# Mutating a helical minibinder against a Poribacteria protein

The starting design is a 73-residue minibinder with three helices and no reliably predicted position on its target, a secretion system C-terminal sorting domain-containing protein from a Poribacteria bacterium. Every structure and every effect on binding described here is computed rather than measured.

Target sequence: MGLFYERLLAQTQLLANYPNPFNSETWIPFKLAQDSIVTARIYDVTGKQIRIIELGHIAAGNYVESSKAIYWDGRTQDGEQVSSGTYFYQIEAGDYTETRKMVILK

Starting design: QRRRLSRRELRRIMRRAARRLARRFRFTDDPDQEEAFQVMLMAEAYRLGLEEDEIDVEFVERLASRLWAELRQ

In silico complex, binder last:
């Protein structure tokens, strides 16, 4: 009862992308417990890195709304649209790392 | 001289290794997390430029154990 009035113990956390599945674009939300250099990487099922999104040094906070979450337009680093299928997004924030699955249906 | 593994062959080997590691280390019951770990192992092996004869299940298990231990720090 009183615990939920306590200040939230912030933890860095990668959240589920939305929409998922998606056909053209998705947002990758995360929570950041402390100021960090943040990088997102996207991999295909073979483990090939197809995109890197570097946010640089950003402040602790919640990056959940579409105006703040990481945006991915479904394109490789070279600008080519990826095909339907399963992909994986990894966040790196300081020593924190986590990877989650997402699905493209076109 | 040994041949490089195709991506398909590498995927098959890594999938088998990831299943064995999931049971041994009990790192997750979530199949999506298991698949993500498999993909990250593939990414690391690819980055290292490993040849066909450099990749067997025991080598992958040692690599995965090191990566897992480093990620938990």
């Amino acid at each position: 009862m009183g615990l939920f009035y306590e200040r939230l113990l912030a933890q860095t956390q990668l959240l589920a992308n939305y929409p998922n599945p998606f056909n053209s674009e998705t947002w990758i939300p995360f929570k950041l417990a402390q100021d960090s250099i943040v990088t997102a990487r996207i991999y295909d099922v073979t483990g090939k890195q197809i995109r890197i999104i570097e946010l640089g040094h950003i402040a602790a906070g919640n990056y959940v709304e579409s105006s703040k979450a990481i945006y991915w337009d479904g394109r490789t680093q070279d600008g080519e649209q990826v095909s339907s299928g399963t992909y994986f997004y990894q966040i790196e924030a300081g020593d924190y790392t986590e990877t989650r699955k997402m699905v493209i249906l076109k | 001289q040994r041949r490089r593994l195709s991506r398909r062959e590498l995927r098959r080997i890594m999938r088998r290794a990831a299943r064995r590691l999931a049971r041994r280390f009990r790192f997750t019951d979530d199949p999506d997390q298991e698949e993500a770990f498999q993909v990250m192992l593939m990414a690391e092996a690819y980055r290292l430029g490993l040849e066909e004869d450099e990749i067997d299940v025991e080598f992958v298990e040692r690599l995965a154990s090191r990566l897992w231990a480093e990620l938990r720090q």

Each round mutates the incumbent, the best design so far. Mutated residues always belong to the binder.

## 1. Met14 to Ile

Q: Without a settled pose, Met14 in helix 1 has no known partner. What happens when it becomes Ile?

A: The mutation is predicted to be neutral, and the starting design stays. Ile14 makes no lasting target contact, which may be why this hydrophobic exchange matters little.

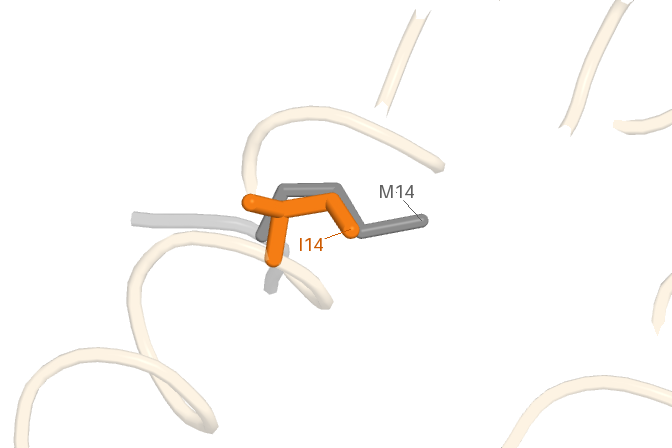
Met14 to Ile, with the old side chain gray and the new one orange; target residues, otherwise blue, are too distant to appear. Here and below, any dashes link polar atoms that lie close in one sampled model; the discussion ignores those that don't recur across predictions.

## 2. Met40 to Phe

Q: Met40 in helix 2 also lacks dependable contacts. How does aromatic Phe fare here?

A: It is predicted to be deleterious and is dropped. The pose stays uncertain, so contacts offer no explanation.

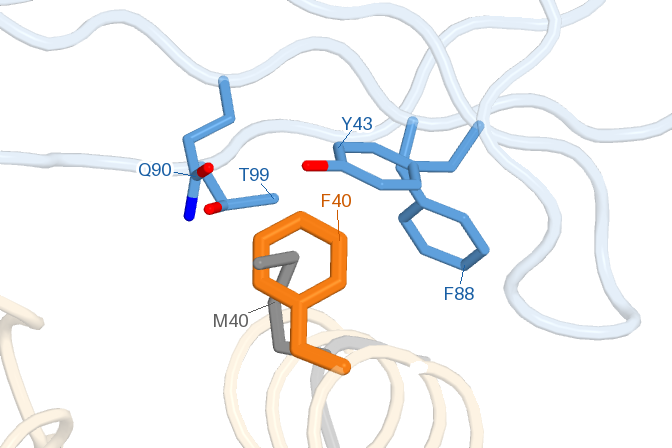
Met40 to Phe, near target Tyr43, Phe88, Gln90 and Thr99.

## 3. Met40 to Lys

Q: What if the same Met40 becomes Lys, flexible but positively charged?

A: This too is predicted to be deleterious, again without a clear placement. Met40 stays.

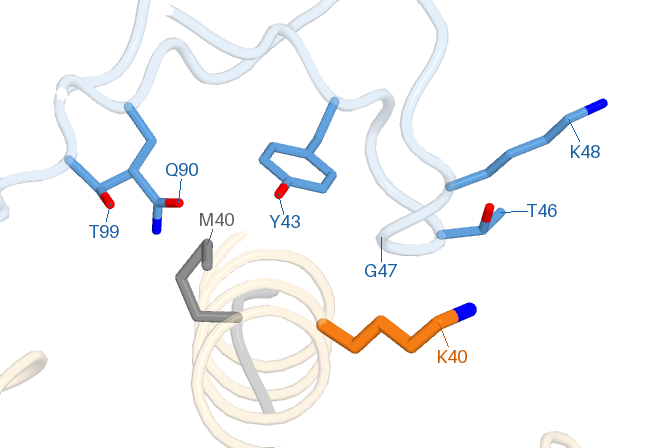
Met40 to Lys, with target residues including Tyr43, Gln90 and Thr99.

## 4. Val39 to Leu, Ala43 to Ser, Leu71 to Trp

Q: Val39 and Ala43 in helix 2 and Leu71 in helix 3 have no established partners. What do Leu, Ser and Trp, respectively, do there?

A: Together they are predicted to be deleterious and are discarded. The binder remains unplaced, and no single mutation can be blamed.

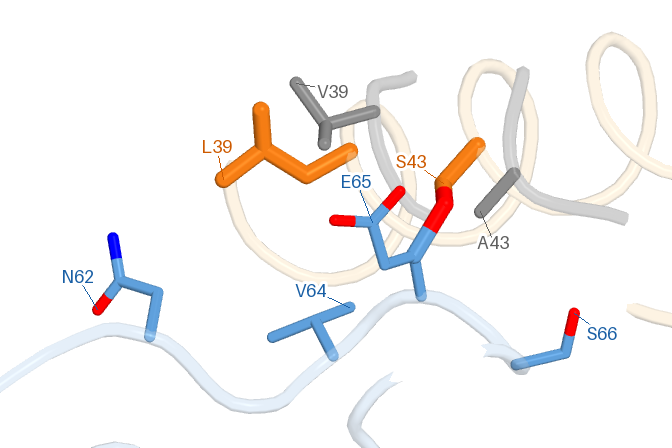
Val39 to Leu and Ala43 to Ser near target Asn62, Val64, Glu65 and Ser66, with the old binder overlaid on the new pose.

## 5. Arg7 to Met, Ala36 to Trp, Met42 to Glu

Q: These mutations remove a charge from helix 1 and add bulk and an acid to helix 2, all at sites with undefined contacts. What follows?

A: The set is predicted to be deleterious, leaving the incumbent unchanged. No trustworthy pose emerges to show why.

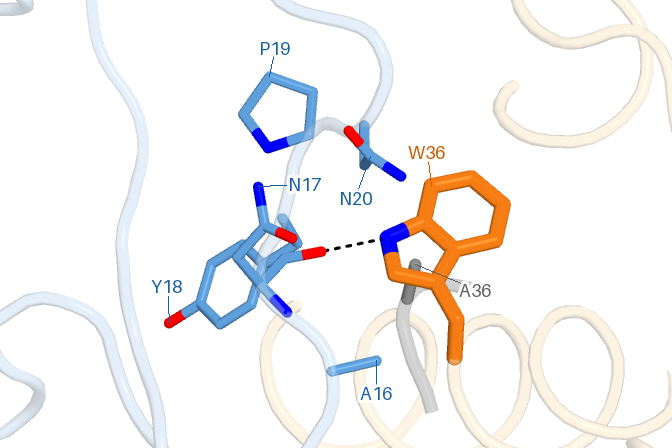
Ala36 to Trp near target Ala16 through Asn20, with the old binder overlaid on the new pose.

## 6. Val39 to Ile, Met42 to Asn, Ala43 to Lys

Q: With its partners still unknown, how does helix 2 respond to a larger branched residue and two polar ones?

A: The combination is predicted to be deleterious and is set aside. Its docking is unresolved, as is the cause.

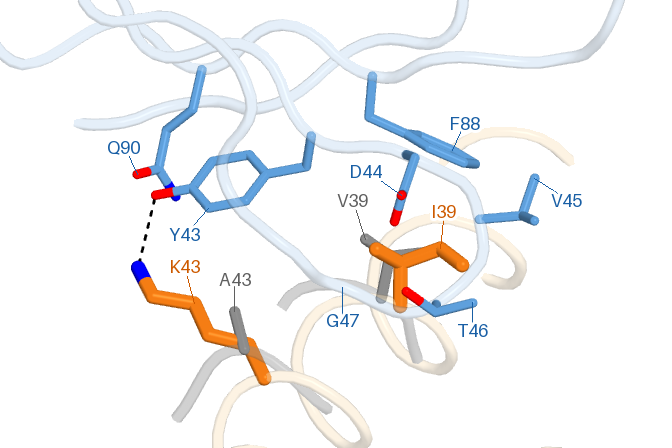
Val39 to Ile and Ala43 to Lys, near target Tyr43 through Gly47, Phe88 and Gln90.

## 7. Val39 to Thr

Q: Val39 has no assigned contact. What if it alone becomes Thr, similar in shape but carrying a hydroxyl?

A: Thr is predicted to be deleterious, so Val remains. The site may prefer a nonpolar group, though no reliable pose supports that inference.

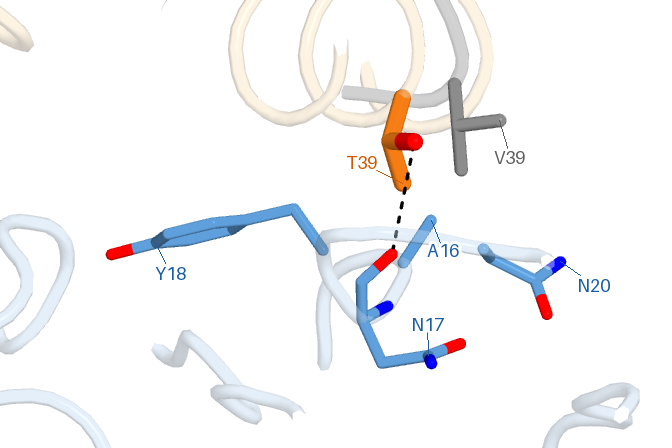
Val39 to Thr near target Ala16, Asn17, Tyr18 and Asn20, with the old binder overlaid on the new pose.

## 8. Val39 to His

Q: How does the polar ring of His compare with that same Val39?

A: The prediction is again deleterious, and His is dropped. Placement is too uncertain to supply a reason.

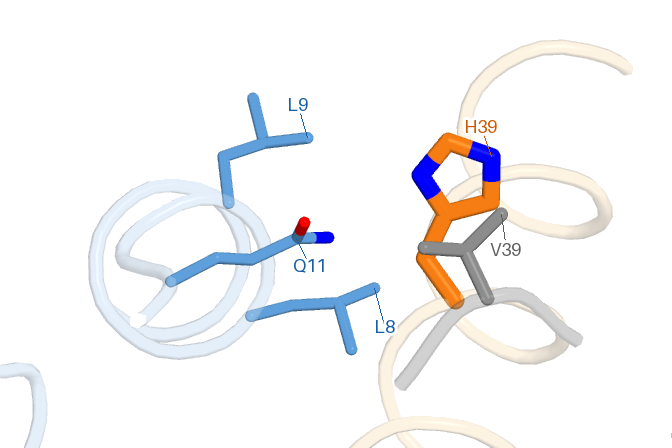
Val39 to His near target Leu8, Leu9 and Gln11, with the old binder overlaid on the new pose.

## 9. Met42 to Phe

Q: Met42 in helix 2 has no definite partner either. What does a rigid, hydrophobic Phe do?

A: Predicted to be deleterious, it leaves the starting design as incumbent. There are no dependable contacts to interpret.

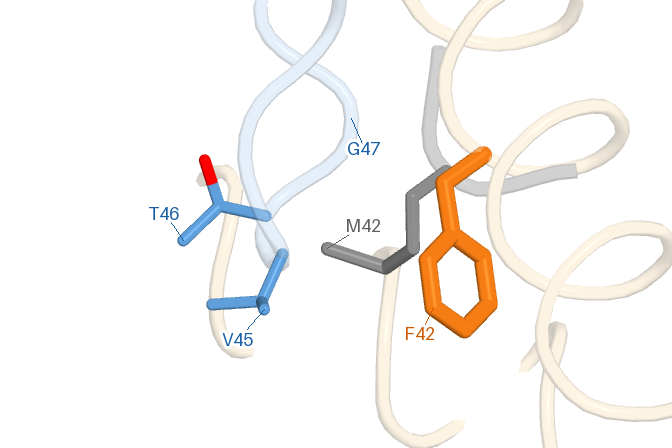
Met42 to Phe, near target Val45, Thr46 and Gly47.

## 10. Ala18 to Leu, Arg26 to Lys, Leu71 to Arg

Q: These sites lie in helix 1, a loop and helix 3, none with known contacts. What does changing all three do?

A: The trio is predicted to be beneficial and gives a new incumbent. Arg71 forms a salt bridge with target Glu98, while Leu18 and Lys26 make no persistent target contact. The charge pair may help position the binder, but its contribution is not isolated.

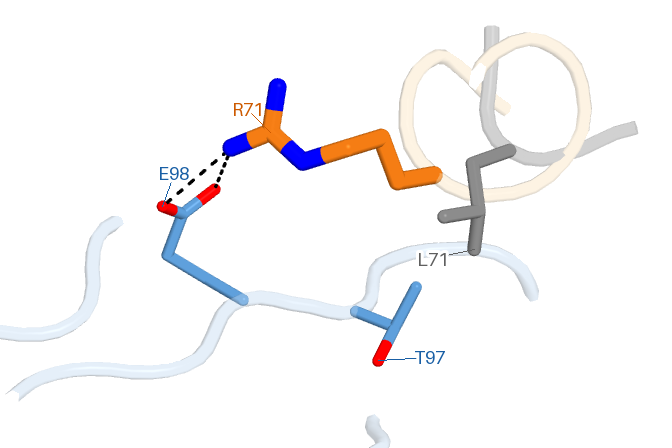
Leu71 to Arg, near target Thr97 and Glu98.

## 11. Val60 to Ile

Q: Val60 in helix 3 has no regular contact with the target. What does lengthening it to Ile do?

A: It is predicted to be strongly beneficial and is carried forward. Ile60 has no regular contact either. Elsewhere, binder Arg24 now rests against target Thr97 and binder Tyr46 against target Gly47 and Lys48, while binder Arg7 leaves that lysine. The extra carbon may adjust how the helices fit together and face the target.

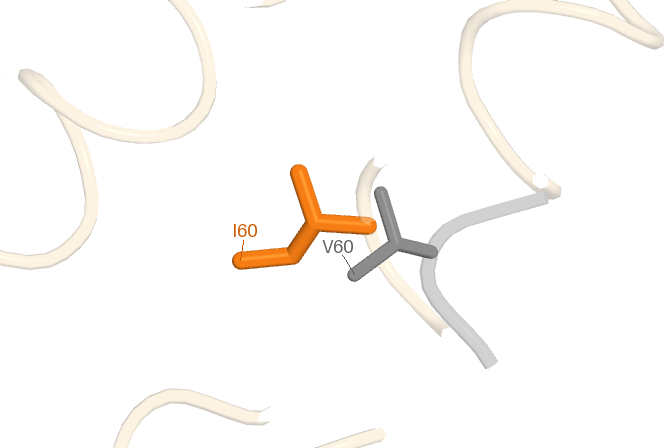
Val60 to Ile, with the old binder overlaid on the new pose and no target residue close enough to draw.

## 12. Ala45 to Leu

Q: Ala45 in helix 2 makes no sustained target contact. What happens when it grows to Leu?

A: The mutation is predicted to be strongly deleterious and is rejected. Leu45 gains no partner. Binder Arg24 and Met42 lose their packing against target Thr97 and Thr46, respectively, and binder Gln33 loses its hydrogen bond to the backbone of target Thr99. The added bulk plausibly shifts the helices.

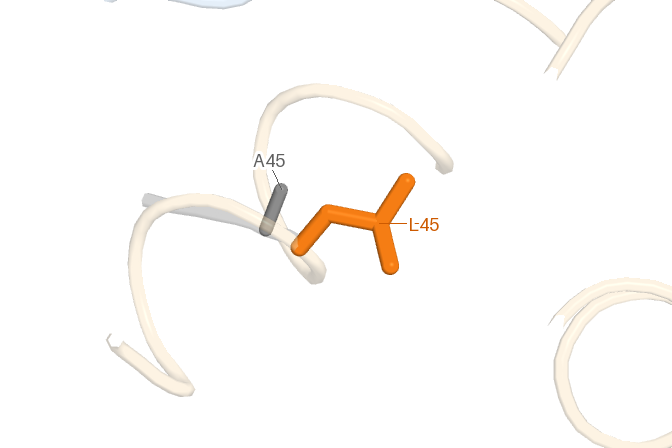
Ala45 to Leu, with no target residue close enough to draw.

## 13. Met40 to Val

Q: In the incumbent, Met40 lies against target Tyr43 and Thr99. How does shorter, branched Val fare?

A: Val is predicted to be strongly deleterious, so Met stays. The variant loses its defined pose. Since Phe and Lys also fare poorly in the starting design, this site may need reach, flexibility and a lack of charge together.

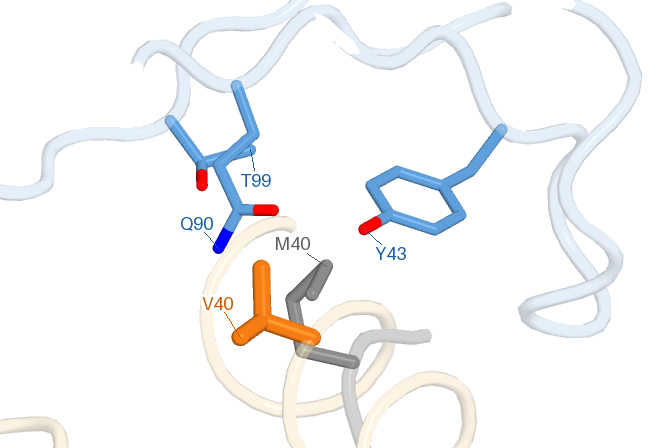
Met40 to Val, near target Tyr43, Gln90 and Thr99.

## 14. Ala64 to Val

Q: Ala64 in helix 3 has no consistent target partner. What does Val do there?

A: This mutation is predicted to be beneficial and joins the incumbent. Val64 has no consistent partner either, but binder Lys26 now meets target Tyr96, while binder Gln33 loses its hydrogen bond to the backbone of target Thr99. An indirect effect through helix packing seems plausible.

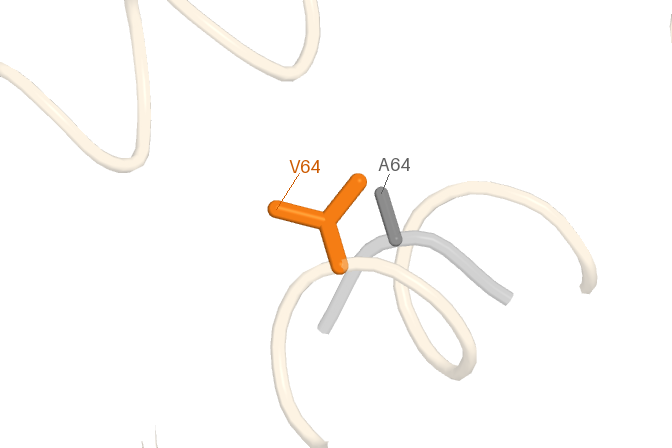
Ala64 to Val, with no target residue close enough to draw.

## 15. Ala36 to Asp, Val39 to Lys, Met40 to Tyr

Q: Along binder helix 2, Ala36 touches target Phe88 and Thr99, Val39 touches target Val45 and Phe88, and Met40 touches target Tyr43, Gln90 and Thr99. What if they become Asp, Lys and Tyr?

A: The set is predicted to be strongly deleterious and is not kept. The binder no longer docks reliably. Burying charges and a bulky ring against this largely nonpolar patch is probably costly, although the three effects cannot be separated.

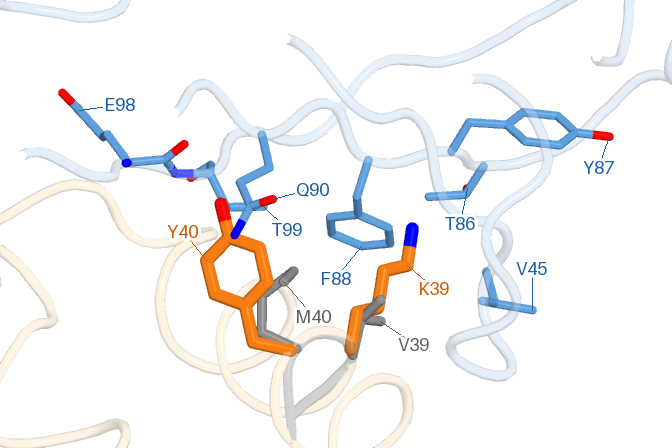
Val39 to Lys and Met40 to Tyr near target Val45, Phe88, Gln90 and Thr99, with the variant overlaid on the earlier pose.

## 16. Asp30 to Ala

Q: Loop residue Asp30 forms a salt bridge with target Arg100. What does trimming it to Ala do?

A: The prediction is strongly deleterious, and Asp30 is retained. With Ala the pose becomes uncertain, suggesting that the charge pair anchors the binder, though Asp may also shape the loop.

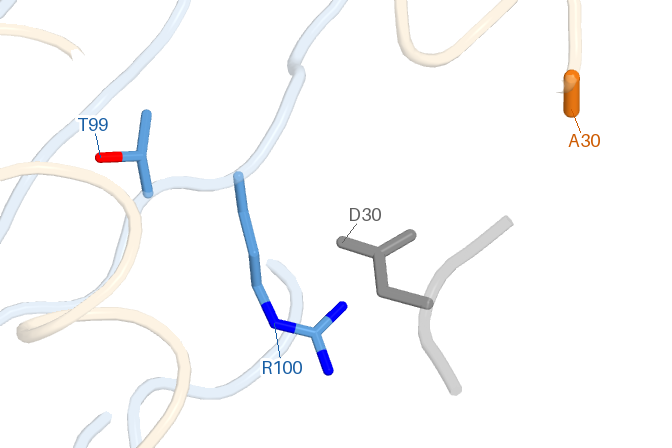
Asp30 to Ala near target Thr99 and Arg100, with the variant overlaid on the earlier pose.

## 17. Lys26 to Pro

Q: Loop residue Lys26 leans on target Tyr96. How does backbone-constraining Pro compare?

A: Pro is predicted to be deleterious, so Lys stays. Pro26 only grazes target Thr97 and Glu98, while binder Arg24 and Gln33 gain hydrogen bonds to the backbones of target Asp95 and Thr99, respectively. These apparently fail to offset lost packing or a stiffer loop.

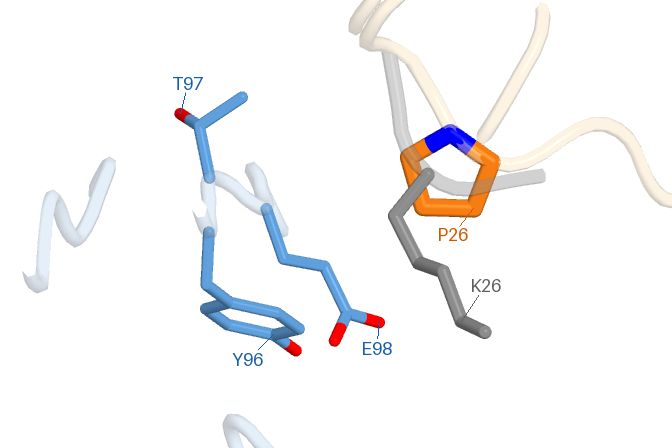
Lys26 to Pro, near target Tyr96, Thr97 and Glu98.

## What this target wants

The best design comes from round 14 and is predicted to bind far better than the start. It carries Ala18 to Leu, Arg26 to Lys, Val60 to Ile, Ala64 to Val and Leu71 to Arg.

Final design: QRRRLSRRELRRIMRRALRRLARRFKFTDDPDQEEAFQVMLMAEAYRLGLEEDEIDVEFIERLVSRLWAERRQ

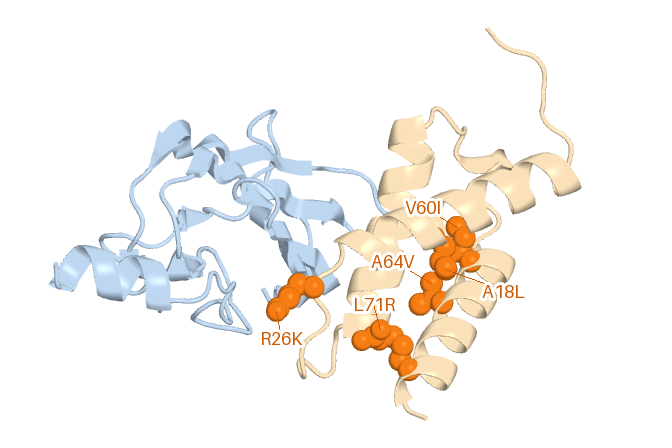
The final complex, with the target pale blue, the binder pale orange and the mutated side chains as orange spheres.

The predictions favor a nonpolar face on binder helix 2, laid across the target's strands and a neighboring loop. Small Ala36 and branched Val39 share target Phe88, while long, flexible Met40 reaches target Tyr43, Gln90 and Thr99. Binder Met42, Ala43 and Tyr46 extend this face over target Thr46, Gly47 and Lys48.

Around that face, the modelled interface pairs opposite charges. Binder Asp30 meets target Arg100, binder Asp32 and Glu35 meet target Lys101, binder Glu52 meets target Lys48, and binder Arg24 meets target Glu92. Of these, only Asp30 is tested by mutation. Binder Lys26 adds packing against target Tyr96, whereas the earlier salt bridge from binder Arg71 is not among the final contacts.

Away from the interface, the predictions favor modestly larger hydrophobic residues in helix 3, namely Ile60 and Val64. They disfavor Leu at binder position 45, Pro at 26, losing the acid at 30, exchanging Met40 for Val, Phe or Lys, and loading the center of the helix 2 face with charge and bulk.